Side-chain swaps in a minibinder for a methyltransferase DNA-binding domain

The starting design is a 64-residue helical minibinder that lays its second and third helices against its target, a methylated-DNA-[protein]-cysteine S-methyltransferase DNA binding domain-containing protein. All structures and outcomes here are computed predictions, untested in the lab.

Target sequence: MKPFTERAVNIIADIPQGKVMTYGQIAELAGSPRAARQVVRILHSMSEKYKLPWHRVLNSKGEIGFRDEEQMMGQRLSLEAEGVHFIGNNRIELGKYQHHPESEWNTHTEVSIKQTENEGK

Starting design: QSKKSIKYLSKFYKNFIKLIAYNLSLKQATKIISKFYKYMAKKDPKKAKKLLKKFLKIIKKIKQ

Modelled complex:
Amino acid sequence: MKPFTERAVNIIADIPQGKVMTYGQIAELAGSPRAARQVVRILHSMSEKYKLPWHRVLNSKGEIGFRDEEQMMGQRLSLEAEGVHFIGNNRIELGKYQHHPESEWNTHTEVSIKQTENEGK
Amino acid sequence: QSKKSIKYLSKFYKNFIKLIAYNLSLKQATKIISKFYKYMAKKDPKKAKKLLKKFLKIIKKIKQ
Repeated sequence: MKPFTERAVNIIADIPQGKVMTYGQIAELAGSPRAARQVVRILHSMSEKYKLPWHRVLNSKGEIGFRDEEQMMGQRLSLEAEGVHFIGNNRIELGKYQHHPESEWNTHTEVSIKQTENEGK
Repeated sequence: QSKKSIKYLSKFYKNFIKLIAYNLSLKQATKIISKFYKYMAKKDPKKAKKLLKKFLKIIKKIKQ
């Protein structure tokens, strides 16, 4: 697996319940700020295999990316079950729900990530 | 909806059921599926019935 892909998968897998990240945010943290489109491809190709919480990934406006109403409603219901509140049909307040793993990255954060991966099995 | 729309929706529904089953309790999953069914039944009752049957099969397999 490519280093960018491995980092993106780990970042996505570690998004806490009730929190979200954006495609561009994940791309930047994975080492290629312009690779948001590659993050979309990773979600399409690897979410089932790695059981990724793809519902926790939104666009930069805090909007669900699906244009189809049924797909949008499915993702919305999944987030609402985790305590996320929507502003209208498909948008959330990013300031309230956006996860920033980089602000927590230090010795303790690295230990927490390893523990979470072991429990996720 | 177009014929391509129907194909993309079928793949989405499989992934949606798995997401719910992997990340939520059976009680939470059942509640979300009920809400989604009610939403779909207003728009397309035949499709909603077909999807509910599929949801129940997948949940039974995962919870065994």

On binder helix 2, F12 and L19 meet target W54, F16 covers target G74, and K18 pairs with target E48. Helix 3 lines up F36, Y39 and K43 along the target helix bearing E69, E70, M73 and L77. Each variant is made from, and compared with, the best design so far, called the working design.

1. What does Y13→Q do on binder helix 2? Result: the swap is predicted to be advantageous. Tyrosine rests against target E70, whereas glutamine hydrogen-bonds to it, suggesting that an amide is better placed to partner this carboxylate. Binder N23 also picks up contact with target P53. Q13 enters the working design.

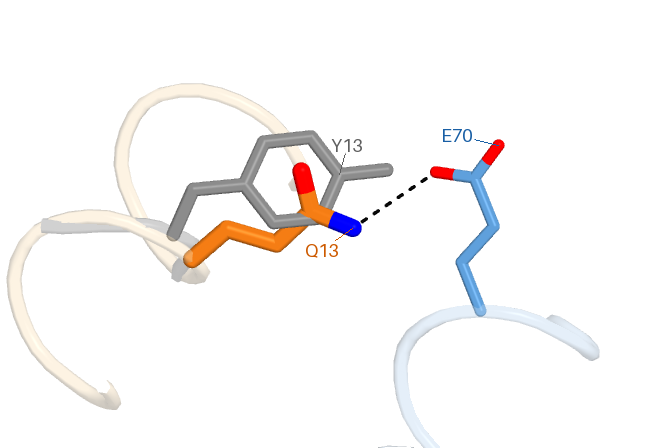
Y13→Q beside target E70, with the old side chain gray, the new one orange and target residues blue. The close-ups each come from a single predicted structure, whose polar contacts are dashed; the text counts only contacts that most of the models share.

2. How does I20→S fare on the same helix? Result: it is predicted to be severely damaging. Isoleucine only grazes target S78, yet with serine the binder cannot be placed reliably. So slight a contact hardly explains this; the nonpolar side chain may support the binder's own fold.

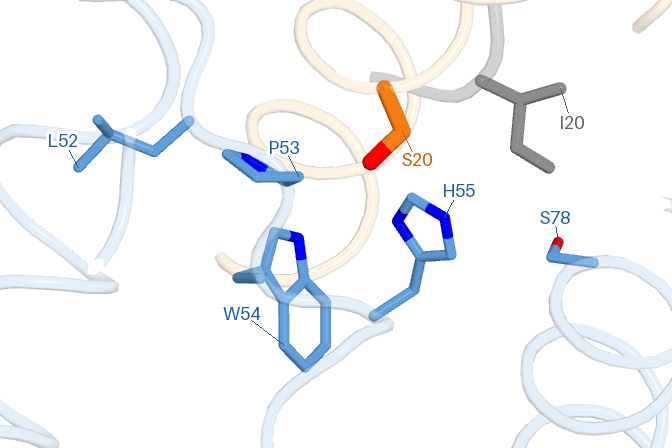
I20→S, overlaid on the earlier design's pose, with target L52, P53, W54, H55 and S78.

3. What about N23→Q, at the end of helix 2? Result: the prediction is advantageous. Both amides touch target P53 and keep a backbone hydrogen bond to target Q17. Glutamine adds packing on target H55 and hydrogen bonds to target R56 and the K51 backbone, probably because its extra methylene brings them within reach. Q23 is kept.

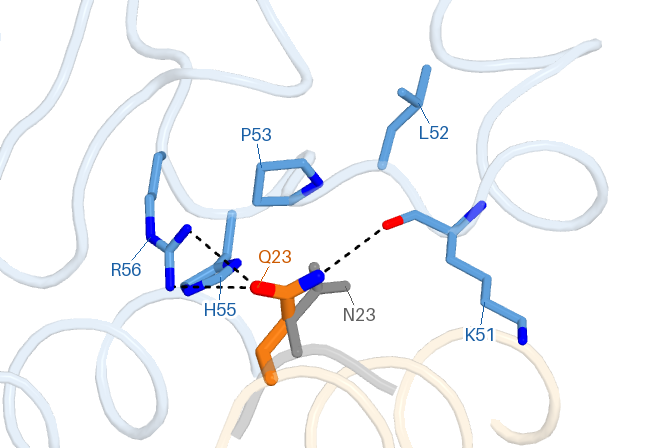
N23→Q among target K51, L52, P53, H55 and R56.

4. What follows from F16→V, midway along helix 2? Result: this variant is predicted to be highly damaging. Phenylalanine lies over target G74, where the lack of a side chain leaves room for a ring. Valine gives no dependable pose and is plausibly too short to fill that space.

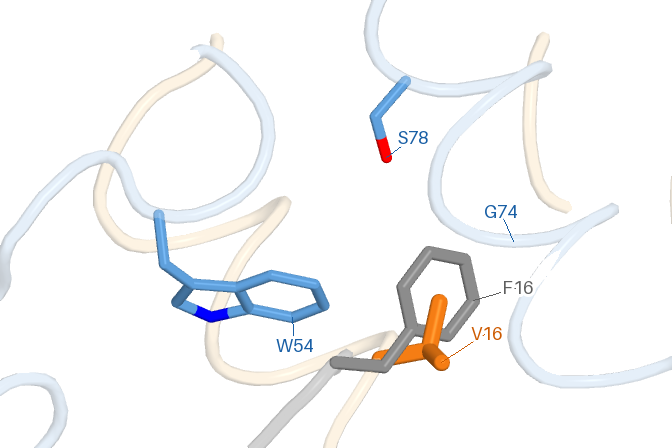
F16→V with target W54, G74 and S78.

5. How does S10→H play out in the loop before helix 2? Result: it comes out as damaging in the prediction. Serine brushes target E70, while histidine finds no lasting partner. Elsewhere, binder K47 gains a salt bridge to target E70 and binder Q23 loses its backbone bond to target Q17, so the bulkier residue may shift the binder's seating.

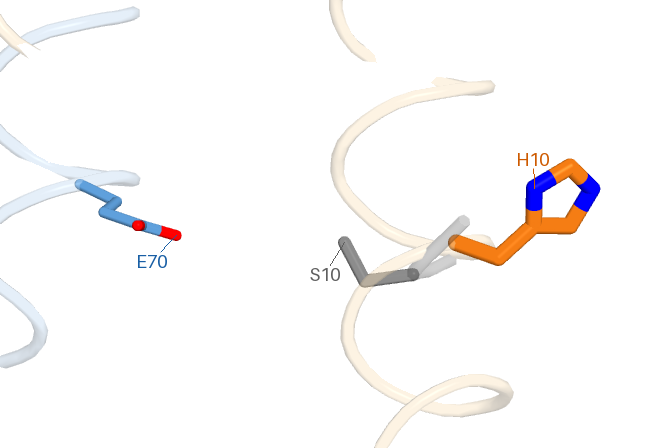
S10→H near target E70.

6. What happens with F16→T? Result: a severely damaging effect is predicted. The ring that covers target G74 is gone, and the model settles on no convincing arrangement. Threonine is shaped much like valine, and its hydroxyl apparently cannot make up for the missing surface.

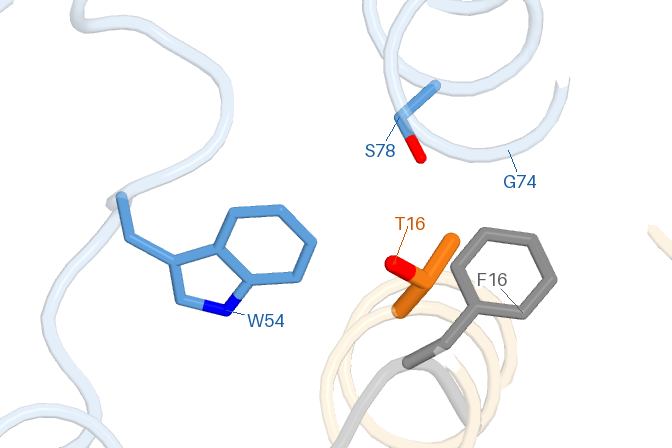
F16→T with target W54, G74 and S78.

7. On binder helix 3, what does Y39→N do? Result: the swap is predicted to be strongly damaging. Tyrosine hydrogen-bonds to target E69 and lies across target E69, E70 and M73. Asparagine keeps only M73, probably lacking the reach for the rest. Added contact between binder F36 and target M73 does not compensate.

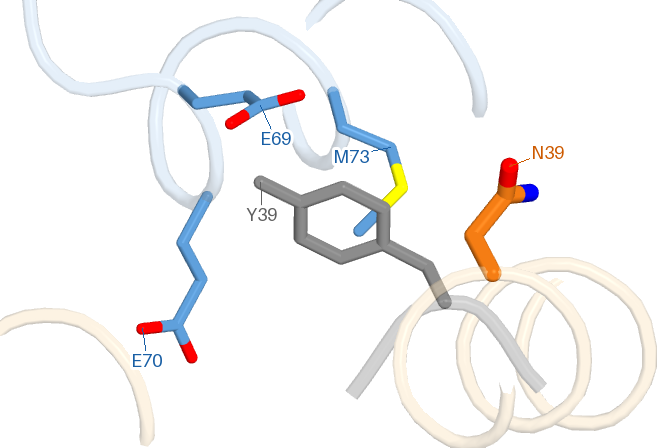
Y39→N facing target E69, E70 and M73.

8. How does F16→Q compare with the working design? Result: it is predicted to be very damaging. Phenylalanine's fit over target G74 gives way to an uncertain placement of the binder. Glutamine is longer than valine or threonine, which suggests that length alone cannot replace a nonpolar ring.

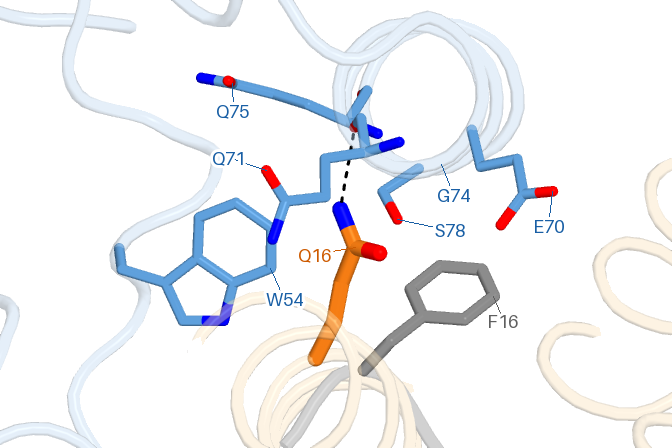
F16→Q amid target W54, E70, Q71, G74, Q75 and S78.

9. What comes of Y22→W on helix 2? Result: tryptophan is predicted to be advantageous. Tyrosine leans on target K51, while the larger indole spans both target E48 and K51, plausibly covering the hydrocarbon stems of these charged residues. Binder K18 stops packing against E48 but keeps its salt bridge. W22 carries forward.

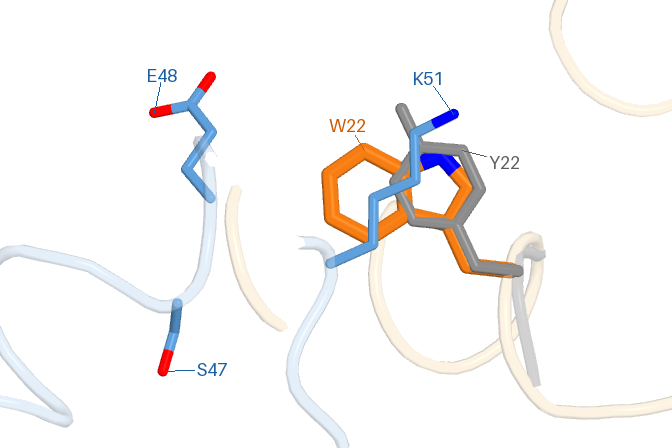
Y22→W beside target S47, E48 and K51.

10. What if Q23→N restores the original residue? Result: the reversal is predicted to be highly damaging. In the current model, glutamine touches target P53 and H55, bonds to the target K51 backbone, and bonds through its own backbone to target Q17. Asparagine retains only H55, supporting the idea that reach matters here.

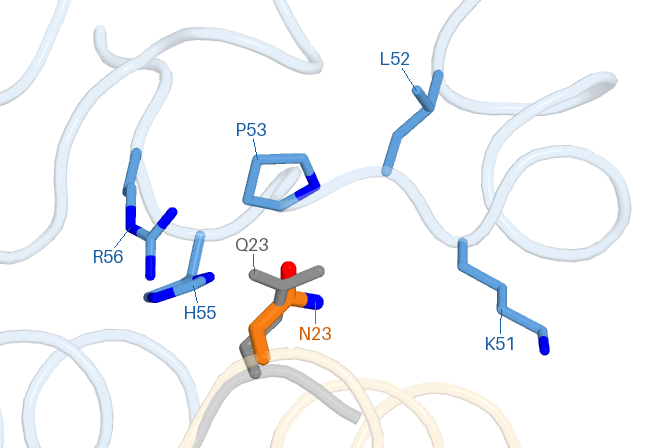
Q23→N with target K51, L52, P53, H55 and R56.

11. How does Q23→I fare? Result: the predicted effect is severely damaging. Isoleucine's side chain cannot reproduce glutamine's hydrogen bond to the target K51 backbone, and no trustworthy pose emerges. The site seems to need a polar tip as well as length.

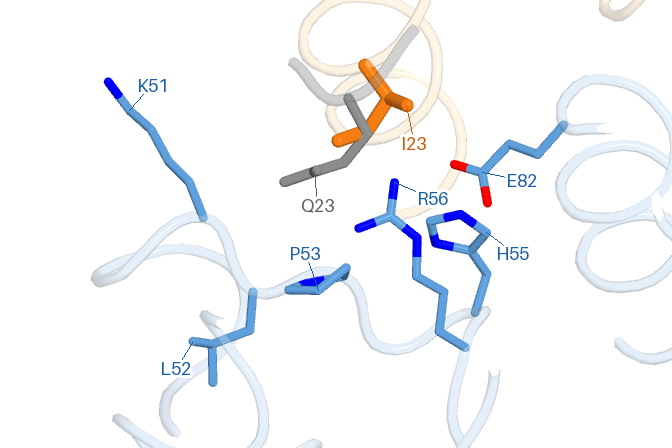
Q23→I with target K51, L52, P53, H55, R56 and E82.

12. What does F16→Q do now that binder W22 is in place? Result: it is again predicted to be very damaging. Without the ring over target G74, the binder's position is unresolved. Broader packing at position 22 evidently does not offset that loss.

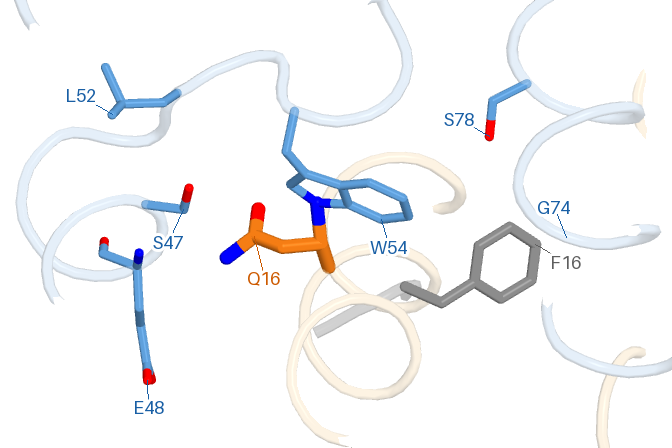
F16→Q with target S47, E48, L52, W54, G74 and S78.

13. What is the effect of K18→Y on helix 2? Result: tyrosine is predicted to be strongly damaging. Lysine forms a salt bridge with target E48, whereas the neutral ring holds no consistent contact, so the lost charge is a likely cause. Binder N15 gains contact with target W54, but binder F12 loses target F66.

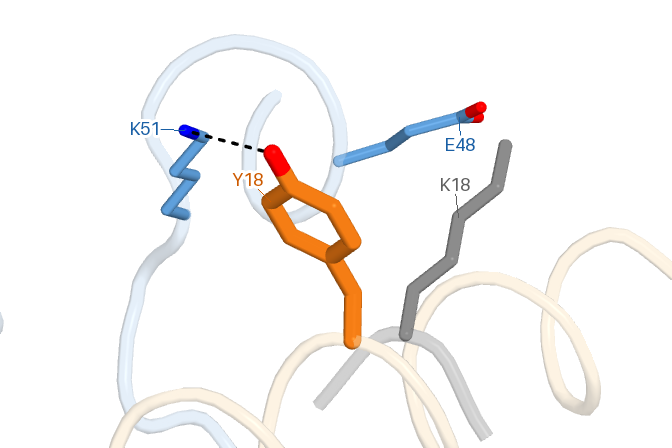
K18→Y near target E48 and K51.

14. How does helix 3 respond to Y39→P? Result: the prediction is severely damaging. Tyrosine's contacts with target E69, E70 and M73 all disappear. Binder M40 also leaves target E70 and binder K43 loses its salt bridge to target E69, though binder F36 gains target M73. Proline cannot donate a backbone hydrogen bond and probably distorts the helix.

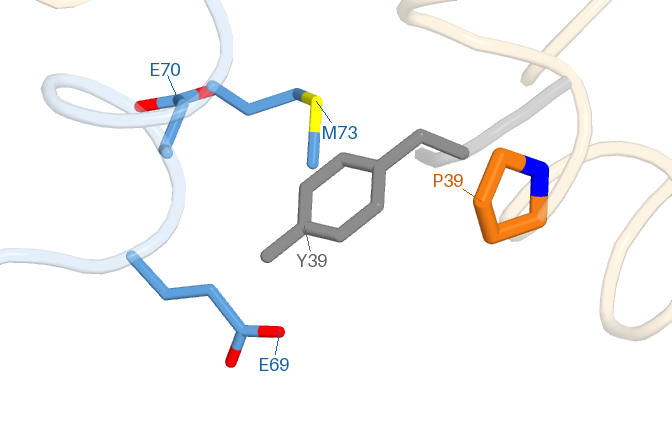
Y39→P facing target E69, E70 and M73.

15. What about F16→K? Result: this swap is predicted to be highly damaging. A flexible, charged chain replaces the ring on target G74, and the complex cannot be modelled with confidence. Burying a charge there is probably costly, on top of the lost packing.

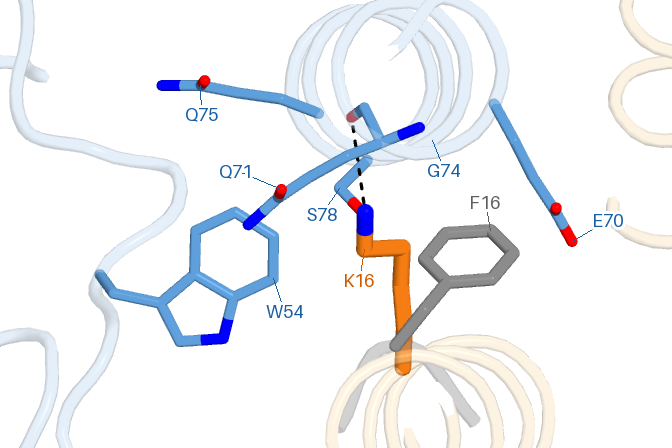
F16→K amid target W54, E70, Q71, G74, Q75 and S78.

16. What does K35→M bring to helix 3? Result: methionine is predicted to be damaging. Both side chains rest on target L77, so the contacts do not explain the difference.

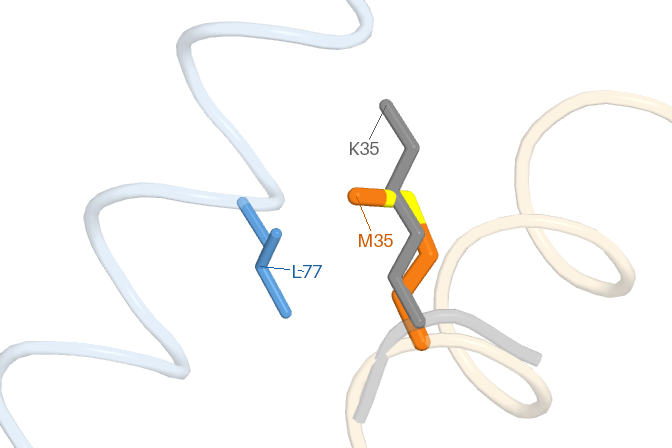
K35→M against target L77.

17. In the loop between helices 2 and 3, how does L24→I fare? Result: it is predicted to be severely damaging. Leucine touches target E82 in the working design, while its isomer yields no reliable pose. Branching next to the backbone may fit this turn poorly.

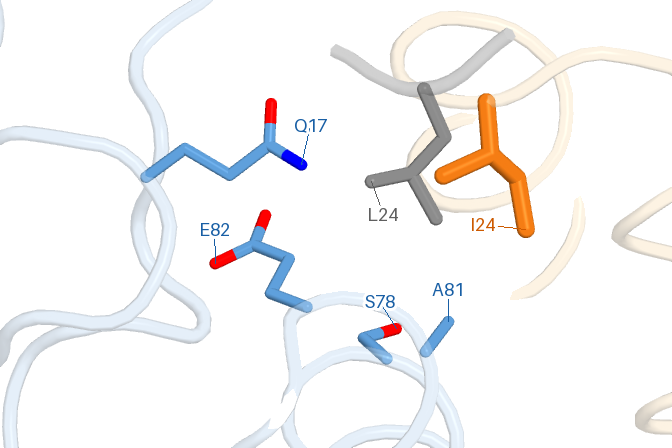
L24→I with target Q17, S78, A81 and E82.

18. What happens with L24→F? Result: the swap is predicted to be advantageous. Where leucine reaches only target E82, phenylalanine spreads over target S78, A81 and E82, whose two small side chains likely leave room for a flat ring. Binder K18 regains packing on target E48 and binder W22 adds target S47, while binder I32 loses target L77. F24 is kept.

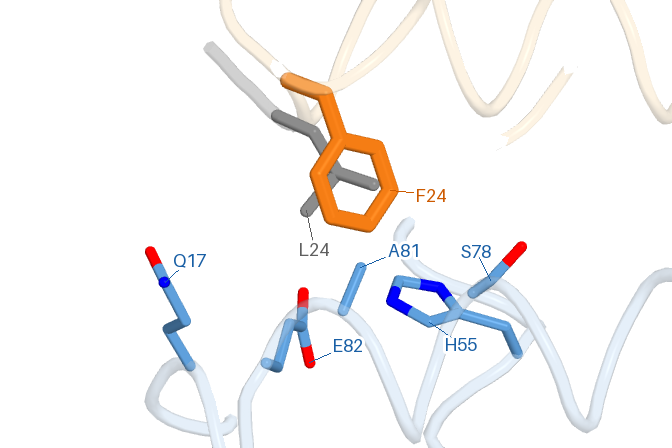
L24→F with target Q17, H55, S78, A81 and E82.

The best design overall is Y13→Q + Y22→W + N23→Q + L24→F, predicted to be far better than the start and with a confidently modelled interface.

Final design: QSKKSIKYLSKFQKNFIKLIAWQFSLKQATKIISKFYKYMAKKDPKKAKKLLKKFLKIIKKIKQ

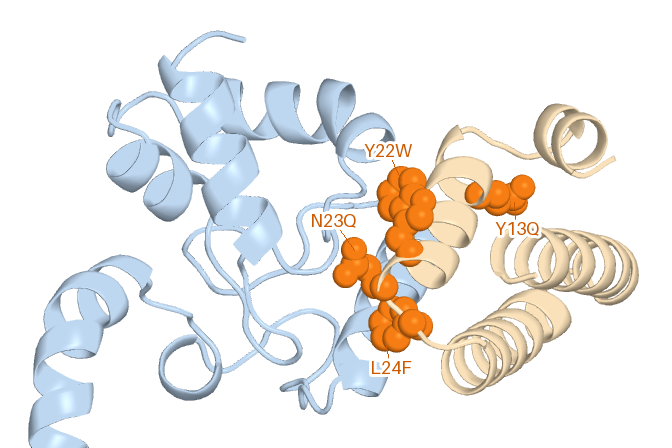
The final complex, with the target pale blue, the binder pale orange and side chains that differ from the start as orange spheres.

For this target, the predictions favor aromatic packing combined with well-placed polar groups. They want phenylalanine at binder position 16 over target G74, tyrosine at 39 against target E69 and M73, tryptophan at 22 across target S47, E48 and K51, and phenylalanine at 24 over target S78, A81 and E82. Binder F12, L19 and F36 add further packing, though no swap tests them.

Among polar residues, they favor glutamine at binder position 13 for target E70, and at 23 for target R56 and the K51 backbone. Lysine at 18 pairs with target E48, as the untested binder K43 does with target E69. They argue against small or polar residues at 16, asparagine or isoleucine at 23, asparagine or proline at 39, and isoleucine at 24. Binder S10, K18, I20 and K35 are each preferred to the one replacement tried, so even a residue with little target contact deserves caution.